# Side-chain changes in a minibinder against SSU72

The surface covered by this minibinder lay on plant SSU72, a phosphatase of the RNA polymerase II C-terminal domain. It consisted of strands bearing hydrophobic side chains, with a loop on one side and an acidic helical stretch on the other.

Target sequence: MKFRYAMVCSSNQNRSMEAHSLLKRHGFDVSSYGTGAHVKLPGPSLREPNVYDFGTPYKQMFDDLRRKDPELYKRNGILPMLKRNSGVKLAPQRWQDNAADGSFSVVFTFEEKVFDMVLEDLHNRDHVLLKSVLVINLEVKDNHEEAAVGGQLTLELCQKIEAVESWEDSIDEIITAFEAKHRRKLVYSISFY

Starting binder: VVEVILRGKTLEEQLAIVDELLDRFSRMRKIAKRLGDREALRRVEDVLVELREARRRTLAAMS

Folding the sequences together gives this model.
């Protein structure tokens, strides 16, 4: 694979991991991250989310939530999601804490707030490599069904990006055609390391 | 920042690196202009200015 890809959402649980899992199965060089202060998962009510630190293994969260309420977290899809995630990598990783992972060619975000946070972080780094990076936002609601759709769309777009020699020359045409085909708005920008 | 990247390189290596970066950032400038992204454009143009200056210095040192 020619390019390195990063999939970024808030908690590195659903939207980014759906895309990560799918791209990994298709042989892409892919990583994933979250930009939030903590990992938040649905709890018994809106006022009672399950909160974990980034770096907490997915298996540990799986075991914890199964112990707390196996029927709730099986029914709302959280246990299957955590099991899938544990097969992809050990733990959710925070975008801002992992600059040592090196440069990415293309970064996907799945909501505008995360898009802005990634760009701000990239702009504030020491730019010692001068390597270009493309940042694309595909707005995806944070539920299992929409994340699955978002993952498939992301894979298709990455296949078109991977097929070109240099994304800089072709990305405008690629995005325009993709938006027309799927009737989905993409927002994108550029930065550099 | 360009100076950091060129540190420790021979003059021939410096010129090759600068020319490659000039090509890349010129392509990025086209994207930023097409998007109407003034912040991205400003940041890319600042690097292009630095690269042109580095190229002039490198060529002068080679003569």
């Amino acid at each position: 694979m020619k390019f390195r890809y990063a999939m970024v959402c808030s908690s590195n649980q659903n939207r980014s991991m759906e895309a990560h899992s799918l791209l990994k199965r298709h042989g892409f060089d892919v990583s994933s991250y979250g930009t939030g202060a903590h990992v938040k998962l649905p709890g018994p009510s809106l006022r009672e989310p399950n909160v974990y630190d980034f770096g907490t293994p997915y298996k540990q969260m799986f075991d914890d939530l199964r112990r707390k309420d196996p029927e709730l977290y099986k029914r709302n899809g959280i246990l299957p999601m955590l099991k899938r995630n544990s097969g992809v990598k050990l733990a959710p990783q925070r975008w801002q804490d992992n600059a040592a992972d090196g440069s990415f060619s293309v970064v996907f975000t799945f909501e505008e707030k995360v898009f802005d946070m990634v760009l701000e972080d990239l702009h504030n780094r020491d730019h010692v490599l001068l390597k270009s990076v493309l940042v694309i936002n595909l707005e995806v609601k944070d539920n299992h069904e929409e994340a699955a759709v978002g993952g498939q769309l992301t894979l298709e777009l990455c296949q078109k990006i991977e097929a070109v020699e240099s994304w800089e020359d072709s990305i405008d045409e690629i995005i325009t055609a993709f938006e027309a085909k799927h009737r989905r708005k993409l927002v994108y920008s550029i930065s550099f390391y | 920042v360009v100076e950091v990247i060129l540190r420790g390189k021979t003059l021939e290596e410096q010129l090759a690196i600068v020319d490659e970066l000039l090509d890349r950032f010129s392509r990025m400038r086209k994207i930023a202009k097409r998007l109407g992204d003034r912040e991205a454009l400003r940041r890319v143009e600042d690097v292009l200015v630095e690269l042109r200056e580095a190229r002039r210095r490198t060529l002068a040192a080679m003569s």

The binder's second and third helices covered target Leu130, Ile190 and Phe192, while its first helix met the loop. Below, positions up to 63 belong to the binder and all higher numbers to the target. All structures and binding effects came from computation rather than experiment. Each mutant was compared with its parent, the best design up to that point.

## Arg27→Trp + Arg43→Pro

Following Arg27→Trp + Arg43→Pro, the complex was predicted to be about equally stable. In helix 2, Trp27 exchanged a salt bridge to Asp169 and a hydrogen bond to Ser166 for packing against Trp167, Glu168 and Ile190 and a bond to the Glu168 backbone. In helix 3, Pro43 kept Phe192 but lost His123. Gains and losses may have cancelled, and the parent stayed.

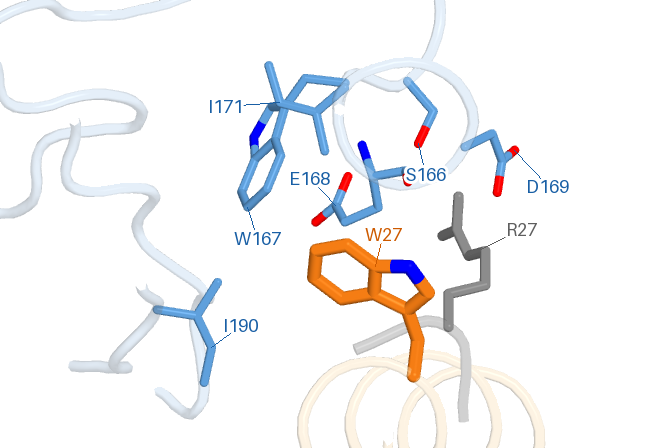
Arg27→Trp, with the old side chain gray, the new one orange and target residues, including Trp167, Glu168 and Asp169, blue. Each close-up shows one of several predicted models, with close polar atoms joined by dashes; the text follows the consensus of the predictions, so the two can differ.

## Val2→Tyr + Met28→Tyr

Binding was modelled for Val2→Tyr + Met28→Tyr, which hurt it greatly. Met28, in helix 2, had rested against Ser132, Ile190 and Phe192. Tyr28 kept these partners and hydrogen-bonded to Ser132 and Glu168, while Tyr2 leaned on Leu130. The added contacts did not explain the loss, though a rigid ring may have fitted less comfortably than flexible methionine.

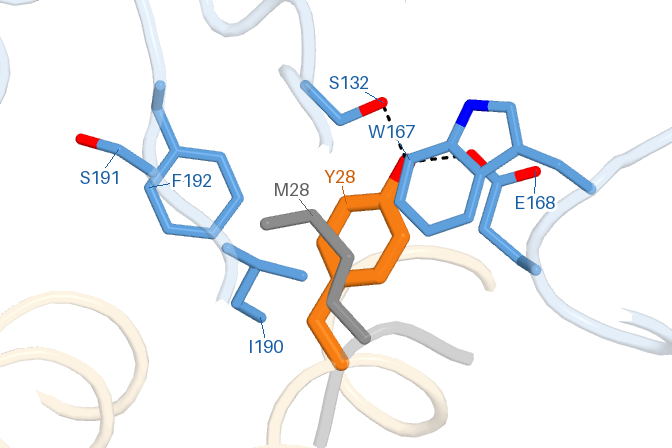
Met28→Tyr beside target Ser132, Glu168, Ile190 and Phe192.

## Val2→Tyr + Ile31→Tyr

The predicted effect of Val2→Tyr + Ile31→Tyr was much weaker binding. Tyr31 preserved isoleucine's contacts with Glu168 and Ile190 and bonded to the Glu168 backbone, whereas Tyr2 found no lasting partner. Again the contacts offered no explanation. Both Tyr2 mutants fared badly, but neither isolated that mutation.

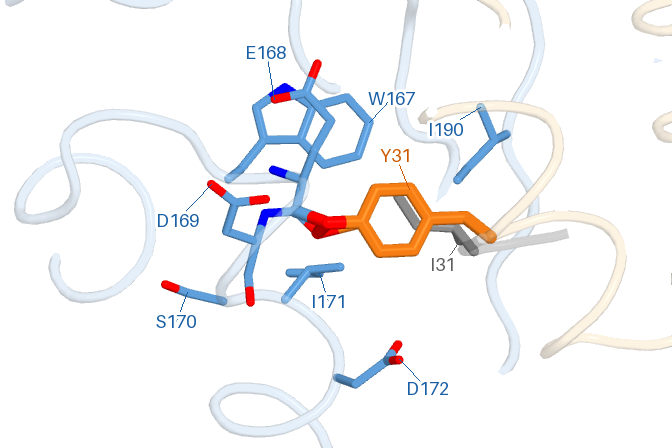
Ile31→Tyr near target Glu168 and Ile190.

## Arg24→Gln + Leu35→Asn

For the Arg24→Gln + Leu35→Asn mutant, the modelled interface bound much as before. Arg24 had only grazed the target, and Gln24 hydrogen-bonded to Ser132. Asn35 stayed against Tyr188, as leucine had, and bonded to its backbone. These new bonds perhaps only repaid the cost of shedding water, and neither mutation was kept.

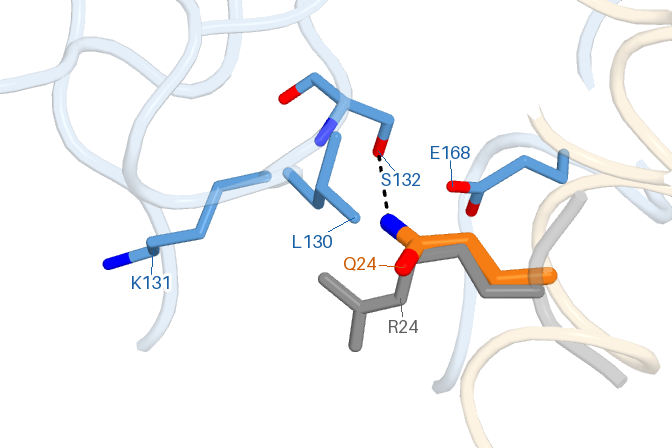
Arg24→Gln beside target Lys131, Ser132 and Glu168.

## Arg34→Tyr + Leu35→Tyr

Relative to the parent, Arg34→Tyr + Leu35→Tyr made the predicted interaction far weaker. Near the end of helix 2, Arg34 had formed a salt bridge with Asp172, but neutral Tyr34 made no persistent contact. Tyr35 still met Tyr188. The lost charge pair was a plausible cause, although bulk at position 35 could have contributed.

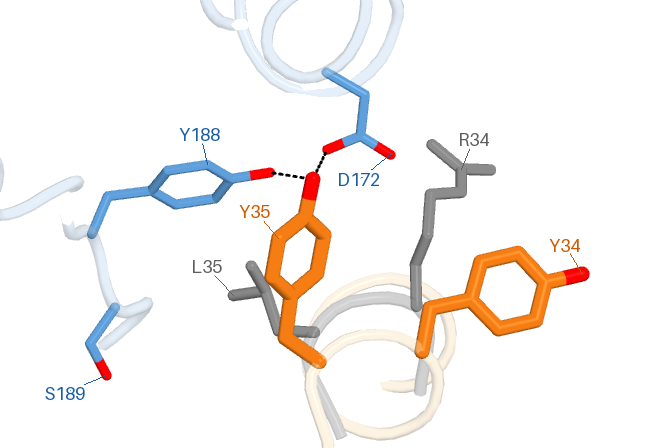
Arg34→Tyr + Leu35→Tyr with target Asp172, Tyr188 and Ser189.

## Val1→Gly + Asp19→Asn

Under Val1→Gly + Asp19→Asn, the computed interface became stronger, and this mutant became the parent. The N-terminal valine had lain against Val128 and Leu130, whereas glycine only brushed His127 and Val128. Position 19, in helix 2, lost a negative charge but had no stable target contact in either form. The contacts left the gain unexplained.

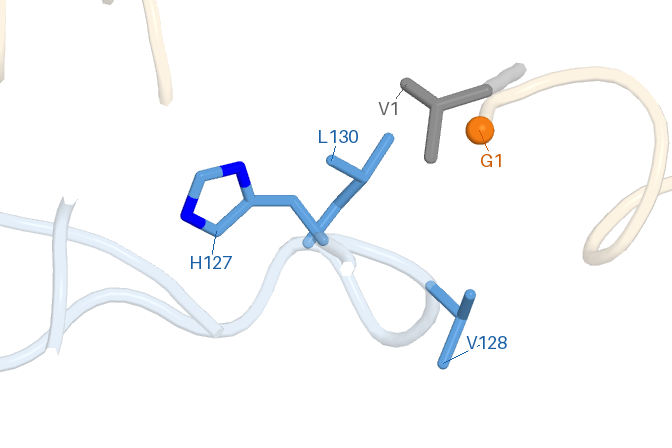
Val1→Gly beside target His127, Val128 and Leu130.

## Phe25→Val + Leu35→Arg

Following Phe25→Val + Leu35→Arg, the complex was predicted to be much less stable. Phe25 had spanned Leu130 and Phe192 from helix 2, but the smaller valine reached only Phe192. Binder Leu21 also lost Leu130, and Arg43 lost His123. Since Arg35 retained Tyr188 and bonded to its backbone, thinner hydrophobic packing seemed the likelier cause.

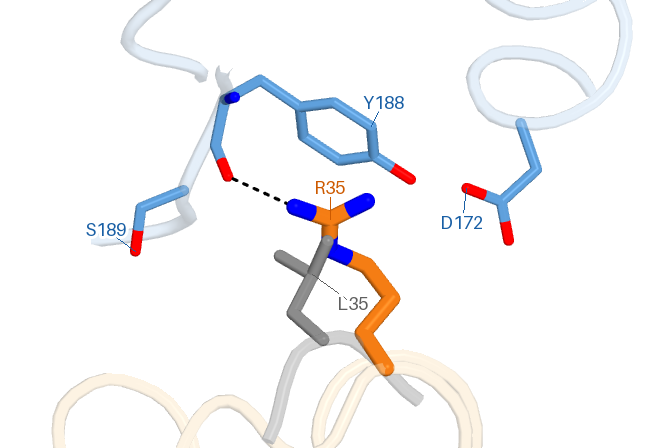
Leu35→Arg near target Asp172, Tyr188 and Ser189.

## Arg27→His + Arg43→Gln

Binding was computed for Arg27→His + Arg43→Gln, which neither helped nor hurt appreciably, so the parent stayed. His27 replaced the Asp169 salt bridge with a hydrogen bond, and Gln43 kept Phe192 while releasing His123. Neither arginine appeared essential, though new contacts elsewhere, including a backbone bond from Gly1 to Asp126, may have compensated.

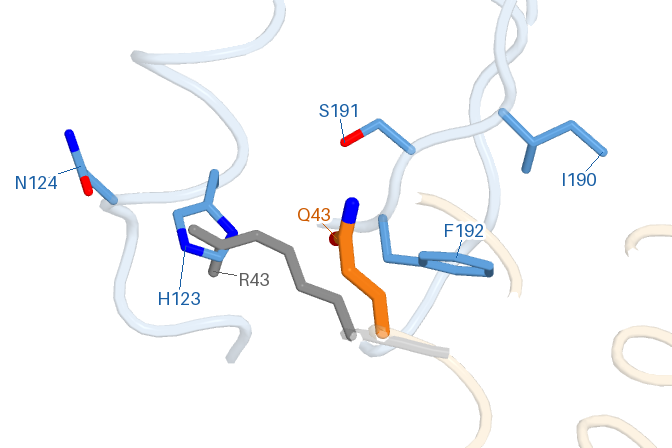
Arg43→Gln with target His123 and Phe192.

## Arg24→Ile + Arg27→Lys

The expected effect of Arg24→Ile + Arg27→Lys was stronger binding, and both were carried forward. Lys27 maintained the Asp169 salt bridge and lay against both Glu168 and Asp169. Ile24 gave up the parent's hydrogen bond to the Leu130 backbone and only skimmed the target. Lysine may have fitted the acidic edge better, or removing a neighboring positive charge may have eased repulsion within helix 2.

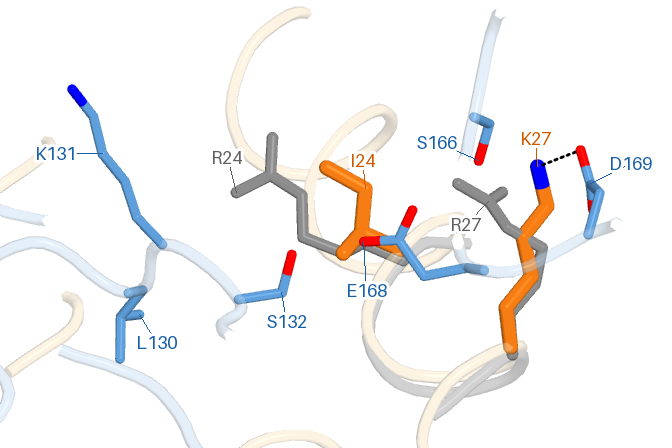
Arg24→Ile + Arg27→Lys near target Leu130, Ser132, Glu168 and Asp169.

## Leu21→Lys + Arg43→Met

For the Leu21→Lys + Arg43→Met mutant, the interface was predicted to bind better, making it the new parent. In helix 2, Lys21 preserved leucine's packing against Leu130 and added a hydrogen bond to that residue's backbone. Met43 lost arginine's bond to the His123 backbone but still contacted His123 and Phe192. An uncharged chain plausibly suited these rings, although either mutation could have supplied the gain.

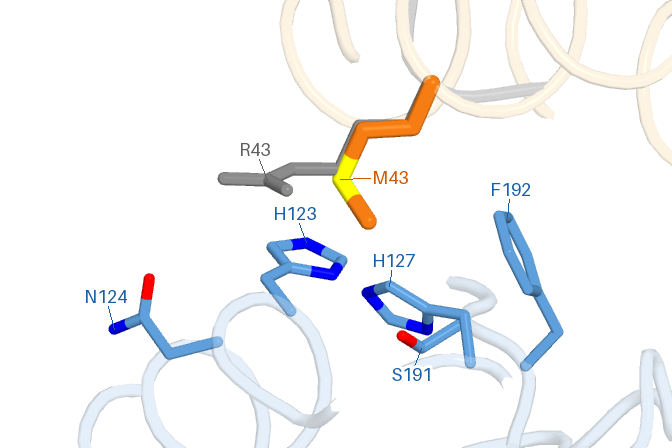
Arg43→Met beside target His123, His127 and Phe192.

## Lys21→Leu + Met28→Leu

Relative to the parent, Lys21→Leu + Met28→Leu made the computed interaction far weaker. The mutant could not be placed reliably on the target, so its contacts were unknown. Leucine could not supply Lys21's hydrogen bond, and its branching may have altered packing at position 28. Earlier parents had tolerated Leu21, however.

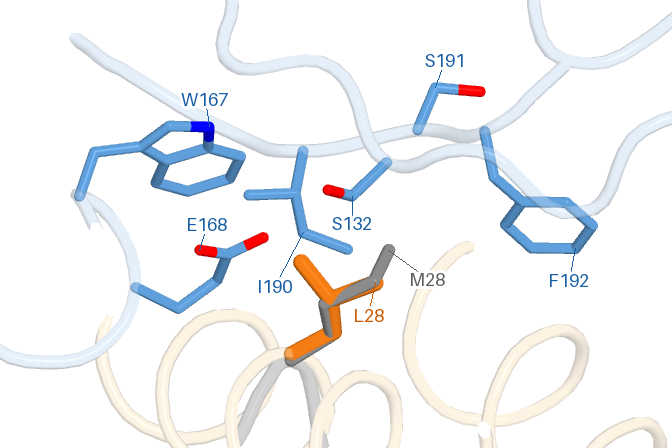
Met28→Leu, laid onto the parent's pose, near target Ser132, Ile190 and Phe192.

## Lys21→Ile + Met28→Ser

Under Lys21→Ile + Met28→Ser, the modelled interface became much weaker. Ile21 lost the hydrogen bond and scarcely reached Leu130. Small, polar Ser28 retained Phe192 but lost Ser132 and Ile190. Both changes probably loosened the hold of helix 2 on the target's strands.

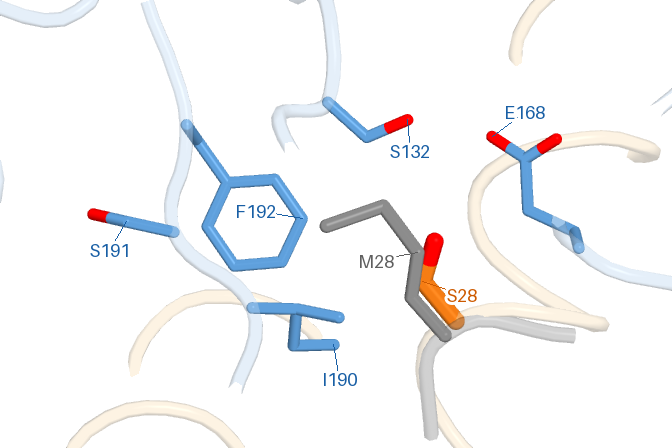
Met28→Ser with target Ser132, Ile190 and Phe192.

## Gly1→Asp + Leu35→Val

Following Gly1→Asp + Leu35→Val, the predicted complex was about as stable as before, and neither was adopted. In the parent, Gly1 bonded backbone to backbone with His127, and Asp1 extended this to Val128. Such bonds need no particular side chain. Val35 kept Tyr188 and added Ser189, suggesting that a smaller residue sufficed there.

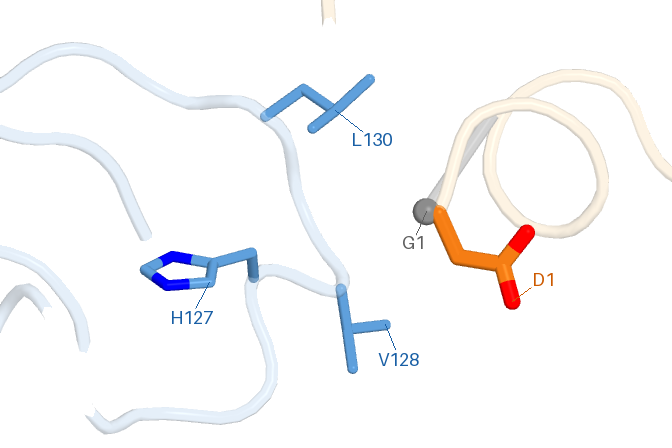
Gly1→Asp beside target His127, Val128 and Leu130.

## Val4→Met + Met28→Leu

Binding was modelled for Val4→Met + Met28→Leu, which left it about the same, so the parent was retained. In helix 1, Met4 touched Val128 as valine had. Leu28 kept Ser132 and Ile190 and traded Phe192 for Trp167. Leucine could therefore be accommodated here, and the earlier loss with Leu28 apparently depended on which mutation accompanied it.

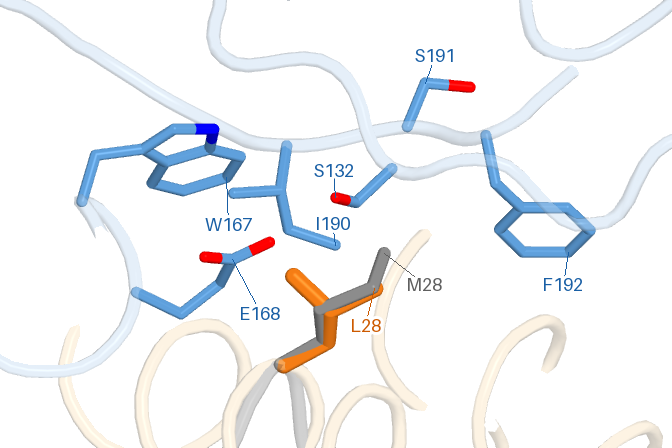
Met28→Leu with target Ser132, Trp167, Ile190 and Phe192.

## Ala32→Gln + Val47→Tyr

The predicted effect of Ala32→Gln + Val47→Tyr was far weaker binding. Gln32 packed against Ile190, which alanine had hardly reached, and bonded to its backbone. In helix 3, Tyr47 kept valine's partners, Leu130 and Phe192. However, Asp37 lost its bond to Ser189, Arg34 its packing against Asp172, and Ala40 its contact with Ile190. The larger side chains may have pushed these neighbors away from the target.

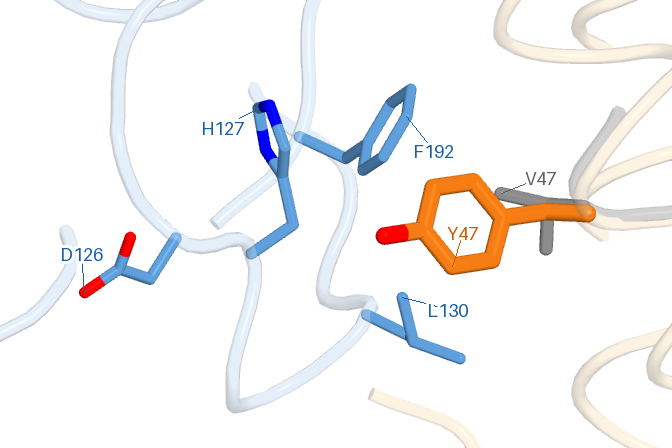
Val47→Tyr near target His127, Leu130 and Phe192.

## The resulting design

The best design carried Val1→Gly + Asp19→Asn + Leu21→Lys + Arg24→Ile + Arg27→Lys + Arg43→Met. It was predicted to bind far better than the starting binder, with a confidently modelled interface.

Final binder: GVEVILRGKTLEEQLAIVNEKLDIFSKMRKIAKRLGDREALRMVEDVLVELREARRRTLAAMS

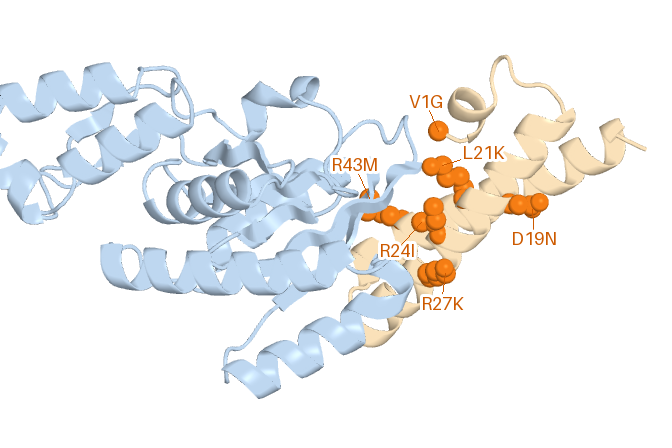
The whole final complex, with the target pale blue, the binder pale orange and side chains that differ from the start as orange spheres.

## What this target wants from a binder

The predictions favored hydrophobic cover over target Leu130, Ile190 and Phe192, supplied by binder Phe25, Met28, Ala40, Met43, Val44 and Val47. The best designs kept a large ring at position 25 and a medium-sized nonpolar chain at 28. Around this center, they combined Lys21 at the Leu130 backbone, Asp37 at Ser189, and positive Lys27 and Arg34 opposite Asp169 and Asp172. Positions 27 and 43 accepted varied side chains, and position 35 accepted compact ones.

The predictions disfavored mutants that shrank Phe25 or Met28, removed the Arg34 salt bridge, replaced Lys21 together with Met28, or added bulk at positions 2, 28, 31, 32, 35 or 47. Because mutations came in pairs, each single-position preference remained an inference. Extra contacts and hydrogen bonds alone were a poor guide to predicted binding.